# Mutating a Minibinder Against an Antibiotic Biosynthesis Monooxygenase

The target is an antibiotic biosynthesis monooxygenase from Peptoniphilaceae.

Target: MFLFNRKIFKEEDYKKALELIEELVKKSQAEKGCIVYKAFRDIDNKYGLCIYEEWDSKESLEAHQSTEHFKRIVPQISEIAYERSPLYRFEDLD

Starting binder: MSDEELIRAIKKELYKALYKAMDDPRVRRKMKRLLRRLARRFNAETPEIERVIADDGNKALDEIVYYAEELAKKHPKEVYELVREVLG

The two are predicted to dock like this:
Amino acid sequence: MFLFNRKIFKEEDYKKALELIEELVKKSQAEKGCIVYKAFRDIDNKYGLCIYEEWDSKESLEAHQSTEHFKRIVPQISEIAYERSPLYRFEDLD
Amino acid sequence: MSDEELIRAIKKELYKALYKAMDDPRVRRKMKRLLRRLARRFNAETPEIERVIADDGNKALDEIVYYAEELAKKHPKEVYELVREVLG
């Protein structure tokens, strides 16, 4: 199961967003069932950040959303985001 | 409150409700009610809205927040009132 989202931050919030995302990535990568958890800079928007996730199952993703680090960090990122994409979900063609 | 302050307050309430709704069916039902109220208020009742209301997954909660955020950019006072009424 694959997930992608993009958030855009105001300049004054960008350093805080990076700090929050760095901790989120580190702790999420350590979870059972996390295949990929990686943040990217949006090339076309200076203060845009993207998160790509890959989980081995729906159950692993649900467990992720119940962790202490998710519940503490993700709301803070969401509150300071100026704009965001929908959450996109994908599966393998096969 | 300025429009910017209203939008910030709306987002705070929406994300608080989103993360509670992941574990609490009562808050999930409030989120679906919010979507219905927004769609009706802005005359935007579509099959896509009905699909989201019928979906019990966490993605539907995210879609509700996304819809409300986009409306708040255009109608911050009206969206704030509905958010406070339904989620507050």
């Amino acid at each position: 199961m694959f997930l992608f989202n993009r958030k855009i931050f105001k300049e004054e919030d960008y350093k805080k967003a990076l700090e929050l995302i760095e901790e989120l990535v580190k702790k999420s990568q350590a979870e059972k069932g996390c295949i990929v958890y990686k943040a990217f800079r949006d090339i076309d928007n200076k203060y845009g950040l993207c998160i790509y996730e890959e989980w081995d199952s729906k159950e692993s993703l649900e467990a992720h959303q119940s962790t202490e680090h998710f519940k503490r960090i993700v709301p803070q990122i969401s509150e300071i985001a100026y704009e965001r994409s929908p959450l996109y979900r994908f599966e393998d063609l096969d | 409150m300025s429009d910017e302050e209203l939008i910030r307050a709306i987002k705070k309430e929406l994300y608080k409700a989103l993360y509670k709704a992941m574990d609490d069916p009562r808050v999930r039902r409030k989120m679906k009610r919010l979507l219905r109220r927004l769609a009706r208020r802005f005359n935007a009742e579509t099959p896509e809205i009905e699909r989201v209301i019928a979906d019990d997954g966490n993605k539907a909660l995210d879609e509700i927040v996304y819809y409300a955020e986009e409306l708040a950019k255009k109608h911050p006072k009206e969206v704030y009132e509905l958010v406070r009424e339904v989620l507050g």

All structures here were modelled, and whether each mutation strengthened, weakened or preserved binding was likewise judged by computation, not measured.

## 1. Y19Q, D62G and E69R

Next to the starting design, the Y19Q/D62G/E69R mutant was predicted to bind the target worse. Y19, on binder helix 1, had packed on the target's F70, V74 and P75 and hydrogen-bonded to its S78. On helix 4, D62 and E69 had both formed salt bridges with the target's R84. The mutant's model was too uncertain to show what replaced these contacts. One likely factor is charge, since the triple mutation removed two acids facing an arginine and added a positive charge. The starting design remained the current lead.

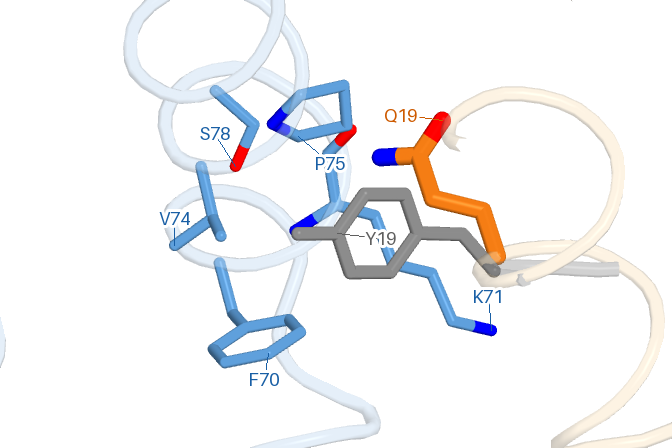
Y19Q, with the old side chain in gray, the new one in orange and the target's F70, K71, V74, P75 and S78 in blue. The close-ups each come from a single predicted structure, whose polar contacts are dashed; a bond that most other predictions lack is treated as absent in the text.

## 2. Y15K

The Y15K mutant was a keeper, predicted to bind the target much better. Y15, in the middle of helix 1, had packed on the target's S78 and hydrogen-bonded to its R84. K15 instead packed on the target's E79 and formed a salt bridge with it. The binder also shifted in the model: L18 gained packing on the target's P75, while Y19 gave up F70 and V74. The new pairing of opposite charges may have contributed, though the shift makes its share hard to judge. Y15K was carried forward.

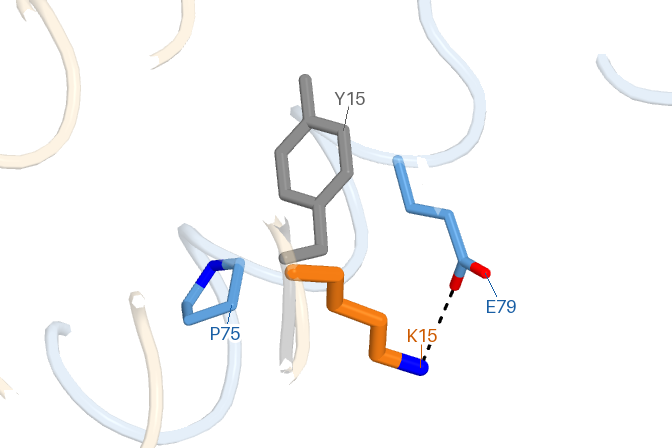
Y15K, shown with the target's P75 and E79.

## 3. K59Y

K59Y was computed to be binding-neutral. In the current lead, K59 on helix 4 packed among the target's L3, L61, Q65, F70 and L87 and made a salt bridge with E53. Y59 kept that packing, added H64, and exchanged the salt bridge for a hydrogen bond to E53. The backbone hydrogen bond from position 59 to the target's Q65 also survived. Tyrosine's larger aromatic surface may have offset the lost charge pairing. The lead kept K59.

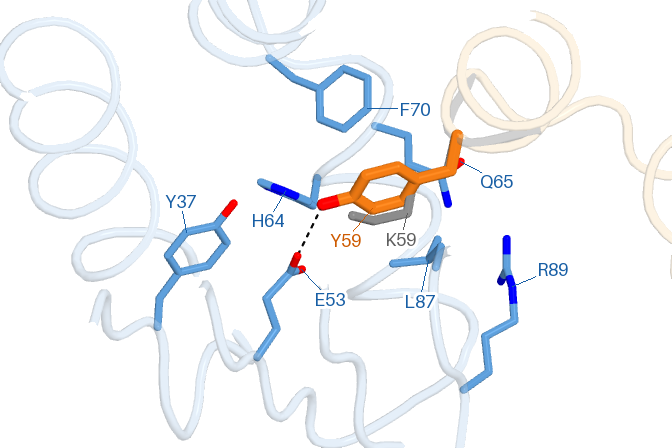
K59Y, shown with the target's Y37, E53, H64, Q65, F70, L87 and R89.

## 4. E13M, K15Y and K59Y

The predicted binding outcome for E13M/K15Y/K59Y, with the current lead as the point of comparison, was a large gain. Position 13, on helix 1, had no steady target contact before or after. Y15 replaced the salt bridge to the target's E79 with packing on S78 and E79 and hydrogen bonds to R84 and the backbone of S78. Y59 again packed in its largely greasy pocket and hydrogen-bonded to E53. Nearby, K11 gained contact with the target's E79.

K59Y alone had been neutral in the previous lead, so the gain may come from the other two mutations or from the combination; this mutant cannot say which. All three were carried forward.

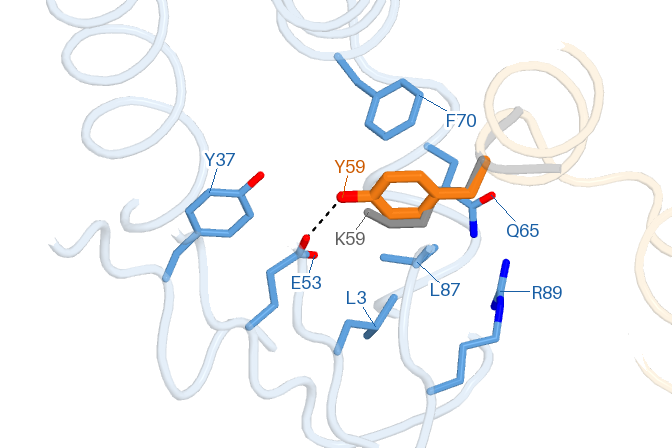
K59Y in the triple mutant, shown with the target's L3, Y37, E53, Q65, F70, L87 and R89.

## 5. L18I

Next to the current lead, the L18I mutant was predicted to bind the target equally well. L18, on helix 1, packed on the target's P75; I18 made only marginal contact with it. Y19 also lost its hydrogen bond to the target's E79, and M22 its packing on F70. Leucine and isoleucine are similar in size and greasiness, which may be why the change cost so little. L18 stayed.

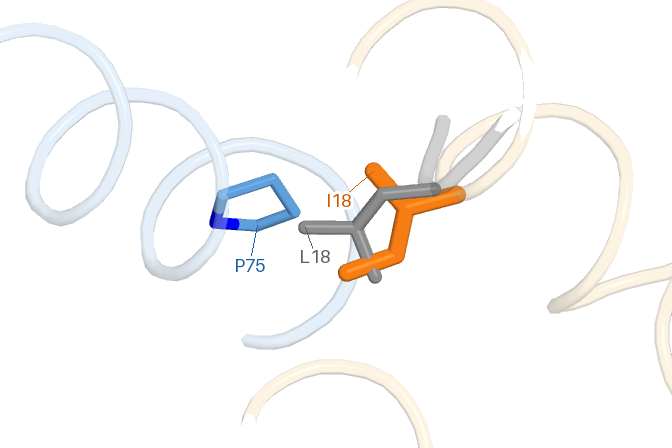
L18I, shown with the target's P75.

## 6. K11E

The K11E mutant was dropped, predicted to bind the target much worse. K11, on helix 1, had packed on the target's E79 and hydrogen-bonded to its backbone. E11 packed on the target's R84 instead, and the whole binder settled into a different pose. A negative charge in place of a positive one would probably be repelled by E79, which may have helped to dislodge the original arrangement. K11 stayed.

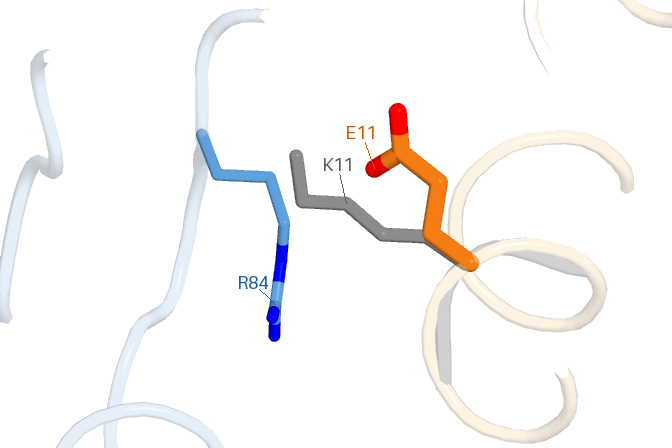
K11E, shown with the target's R84.

## 7. K11R, Y15Q and D23Y

K11R/Y15Q/D23Y was a large predicted loss for binding. All three positions lie on helix 1. R11 left the target's E79 and hydrogen-bonded to the backbone of Y82. Q15 retained packing on S78 but lost its hydrogen bonds and its contact with E79. Y23 still packed on the target's K71, without the salt bridge D23 had made. Losing that charge pairing is one plausible cost, but the three effects cannot be separated. None was kept.

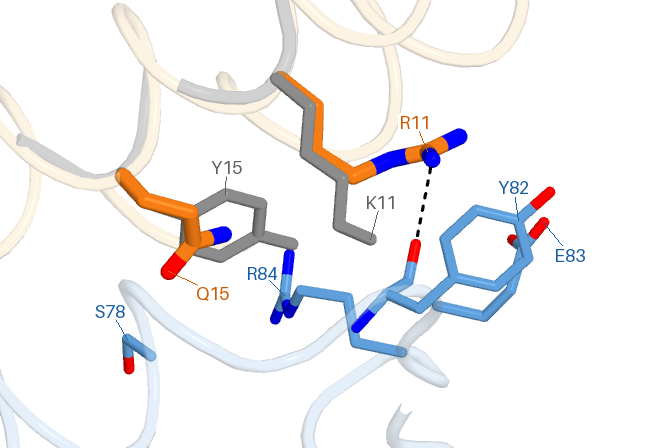
Y15Q and K11R, shown with the target's S78, Y82, E83 and R84.

## 8. D62W

The predicted binding outcome for D62W, with the current lead as the point of comparison, was a large loss. D62, on helix 4, paired with the target's R84 through a salt bridge and a backbone hydrogen bond, and also hydrogen-bonded to S78. W62 kept the bond to S78 and packed on both residues, but it had no charge to offer R84. Its bulk may also have disturbed the surroundings, as contacts by Y19, M22 and D55 disappeared. D62 was retained.

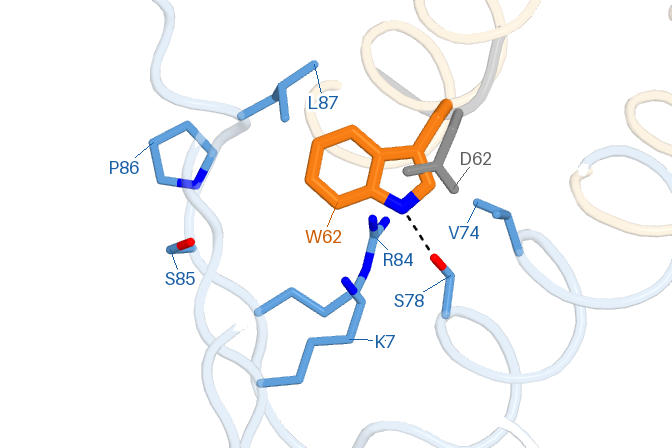
D62W, shown with the target's K7, V74, S78, R84, S85, P86 and L87.

## 9. Y15A

Next to the current lead, the Y15A mutant was predicted to bind the target worse. Y15 had packed on the target's S78 and E79 and hydrogen-bonded to R84 and the backbone of S78. A15 touched only E79. K11 lost its contacts with E79 as well, and Y19 its hydrogen bond to the backbone of Q76. Alanine is probably too small to fill the space the tyrosine had occupied. The lead kept Y15.

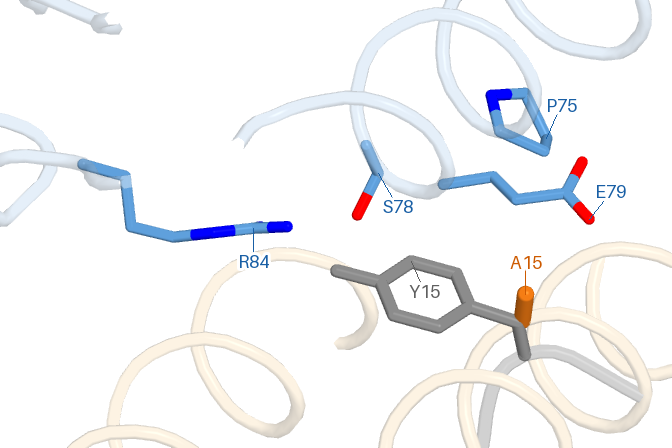
Y15A, shown with the target's P75, S78, E79 and R84.

## 10. D62L

The D62L mutant was dropped, predicted to bind the target worse. L62 packed on the target's V74 but lost the salt bridge and backbone hydrogen bond to R84, along with the hydrogen bond to S78. Y66 gained a hydrogen bond to S78, which evidently did not make up the difference. As with tryptophan, the likeliest cost is a side chain with no negative charge beside an arginine. D62 stayed.

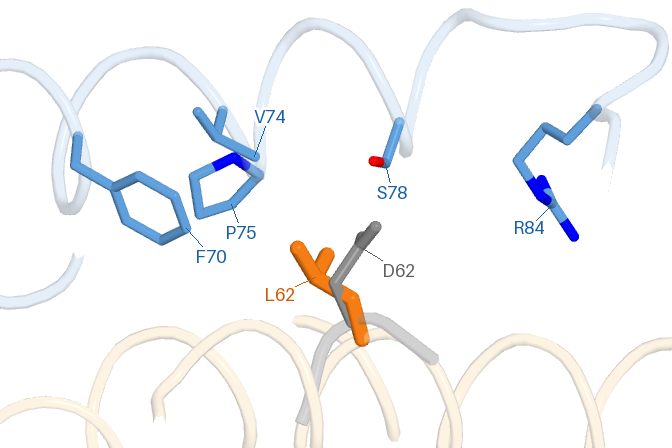
D62L, shown with the target's F70, V74, P75, S78 and R84.

## 11. V65Q

V65Q was a large predicted loss for binding. V65, on helix 4, made only marginal contact with the target's R84, and Q65 did the same. The modelled contacts therefore do not explain the result. V65 was kept.

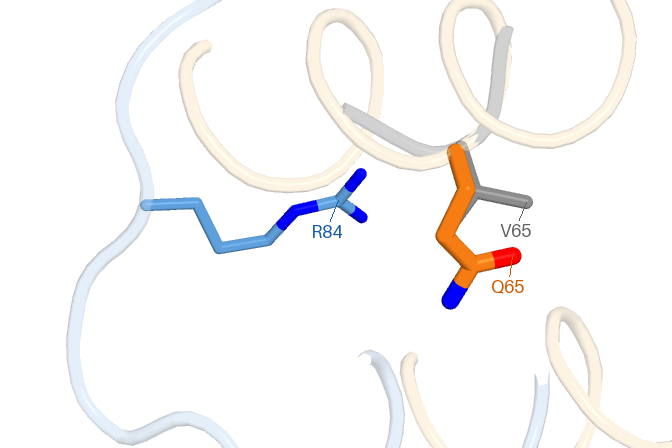
V65Q, shown with the target's R84.

## 12. M22I

The predicted binding outcome for M22I, with the current lead as the point of comparison, was a large loss. M22, on helix 1, packed on the target's F70, K71 and P75; I22 reached only F70. The binder shifted, and K11 and Y15 lost hydrogen bonds to the target's backbone, while N58 and Y59 gained new contacts. Isoleucine's shorter side chain may simply cover less of this surface than methionine's. M22 stayed.

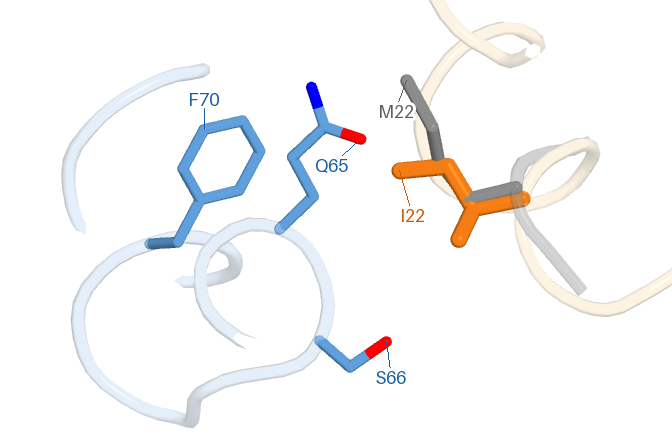
M22I, shown with the target's Q65, S66 and F70.

## 13. Y19I, E63S and E69R

Next to the current lead, the Y19I/E63S/E69R mutant was predicted to bind the target worse. I19 still packed on the target's P75 but lost Q76 and the hydrogen bonds to E79 and the backbone of Q76. On helix 4, S63 gave up E63's salt bridge with the target's R89. R69 found backbone hydrogen bonds at S78 and A81, yet lay close to R84, where E69 had made a salt bridge. Like charges there probably hurt, though the shares of the three mutations are unknown. None was adopted.

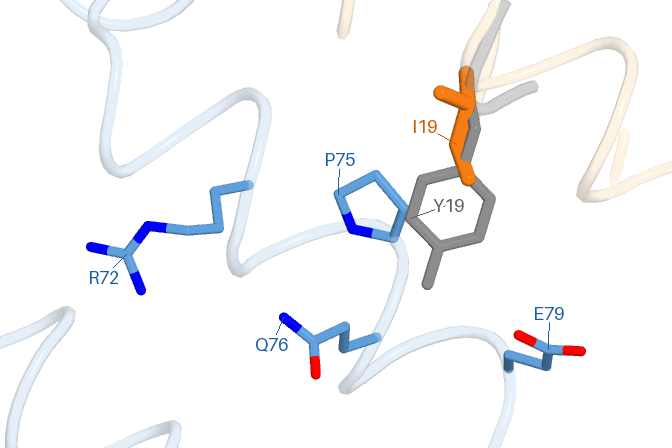
Y19I, shown with the target's R72, P75, Q76 and E79.

## 14. K11A, Y15F and E69Q

The K11A/Y15F/E69Q mutant brought no predicted gain and no loss. A11 had no steady target contact, and Q69 only brushed R84 where E69 had made a salt bridge. F15 kept the packing on the target's S78 and E79 but not the hydrogen bonds. Retaining the aromatic ring may have preserved much of what position 15 supplies, although compensation among the three changes cannot be excluded. The lead was unchanged.

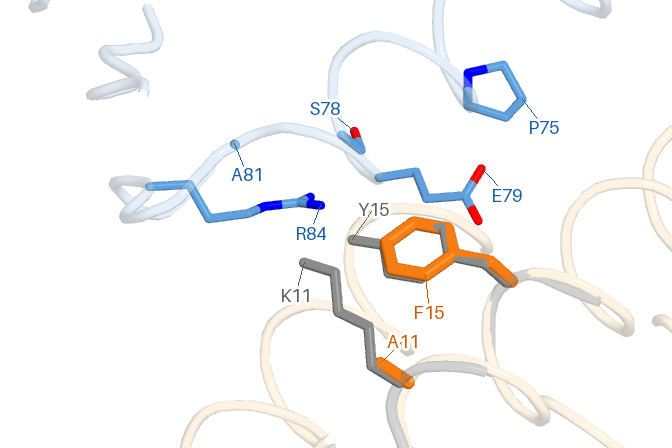
Y15F and K11A, shown with the target's P75, S78, E79, A81 and R84.

## 15. Y19F, Y59L and Y66W

Y19F/Y59L/Y66W was a large predicted loss for binding. F19 packed on the target's F70, V74, P75 and S78, without the tyrosine's hydrogen bonds. L59 kept L3 and L61 but lost E53, Q65, F70 and L87. W66, on helix 4, packed on R84, S85 and P86 just as Y66 had. The pose shifted too. The loss of two polar hydroxyls at positions 19 and 59 may have contributed, but no single mutation can be blamed. All three tyrosines stayed.

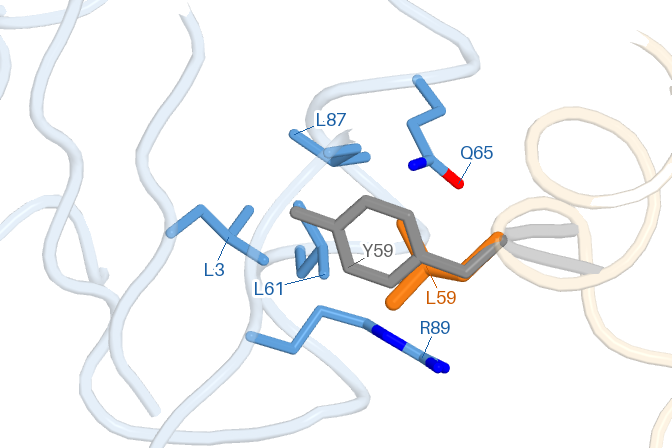
Y59L, shown with the target's L3, L61, Q65, L87 and R89.

## 16. K11L, Y19R and R51D

The predicted binding outcome for K11L/Y19R/R51D, with the current lead as the point of comparison, was a loss. L11 had no steady contact with the target. R19 kept packing on P75 and formed a salt bridge with E79, but lost Q76. On helix 3, D51 removed a positive charge that had sat near the target's R89, without gaining a steady contact. That relief was apparently not enough to offset the rest of the combination. The lead was left as it was.

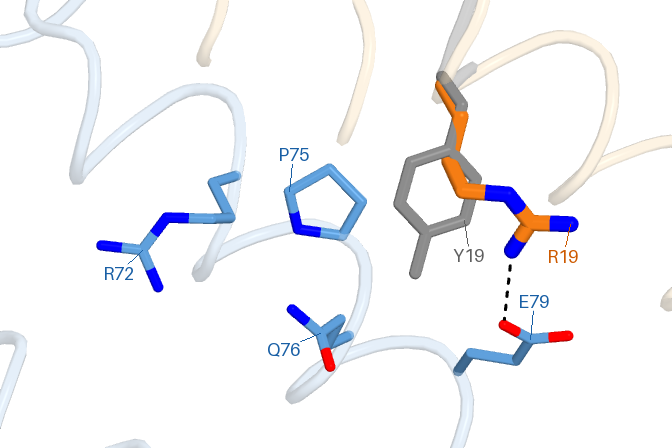
Y19R, shown with the target's R72, P75, Q76 and E79.

## The final design

The best design overall was the E13M/K15Y/K59Y mutant, predicted to bind much better than the starting design. Since position 15 returned to tyrosine, it differs from the start only by E13M and K59Y.

Final binder: MSDEELIRAIKKMLYKALYKAMDDPRVRRKMKRLLRRLARRFNAETPEIERVIADDGNYALDEIVYYAEELAKKHPKEVYELVREVLG

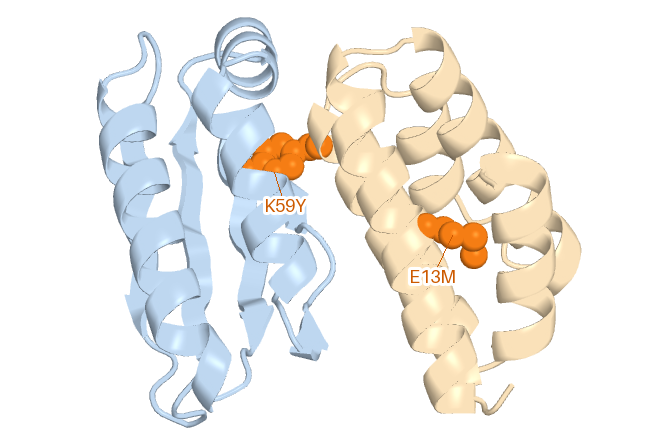
The whole final complex, with the target in pale blue, the binder in pale orange and the side chains that differ from the start as orange spheres.

## What this target wants from a binder

The predictions favor two binder helices with distinct roles. On helix 4, position 62 calls for an acid facing the target's R84: tryptophan and leucine each lost alone. Position 69 also faces R84. Arginine there appeared only in losing combinations, while glutamine was tolerated in one, so a positive charge is best avoided. Position 59 accepted lysine or tyrosine, both of which pack in the pocket around L3, L61 and F70 and reach E53; leucine appeared only in a losing trio. V65 is best left alone, for reasons the contacts do not reveal.

On helix 1, position 22 favors methionine's reach across F70, K71 and P75. Position 15 favors a sizeable side chain: alanine lost, whereas lysine, tyrosine and, in combination, phenylalanine fared well in their own contexts. Tyrosine is the safest choice at position 19, though its replacements were tested only alongside other mutations. Position 11 should not carry an acid near E79, while position 18 tolerates leucine or isoleucine.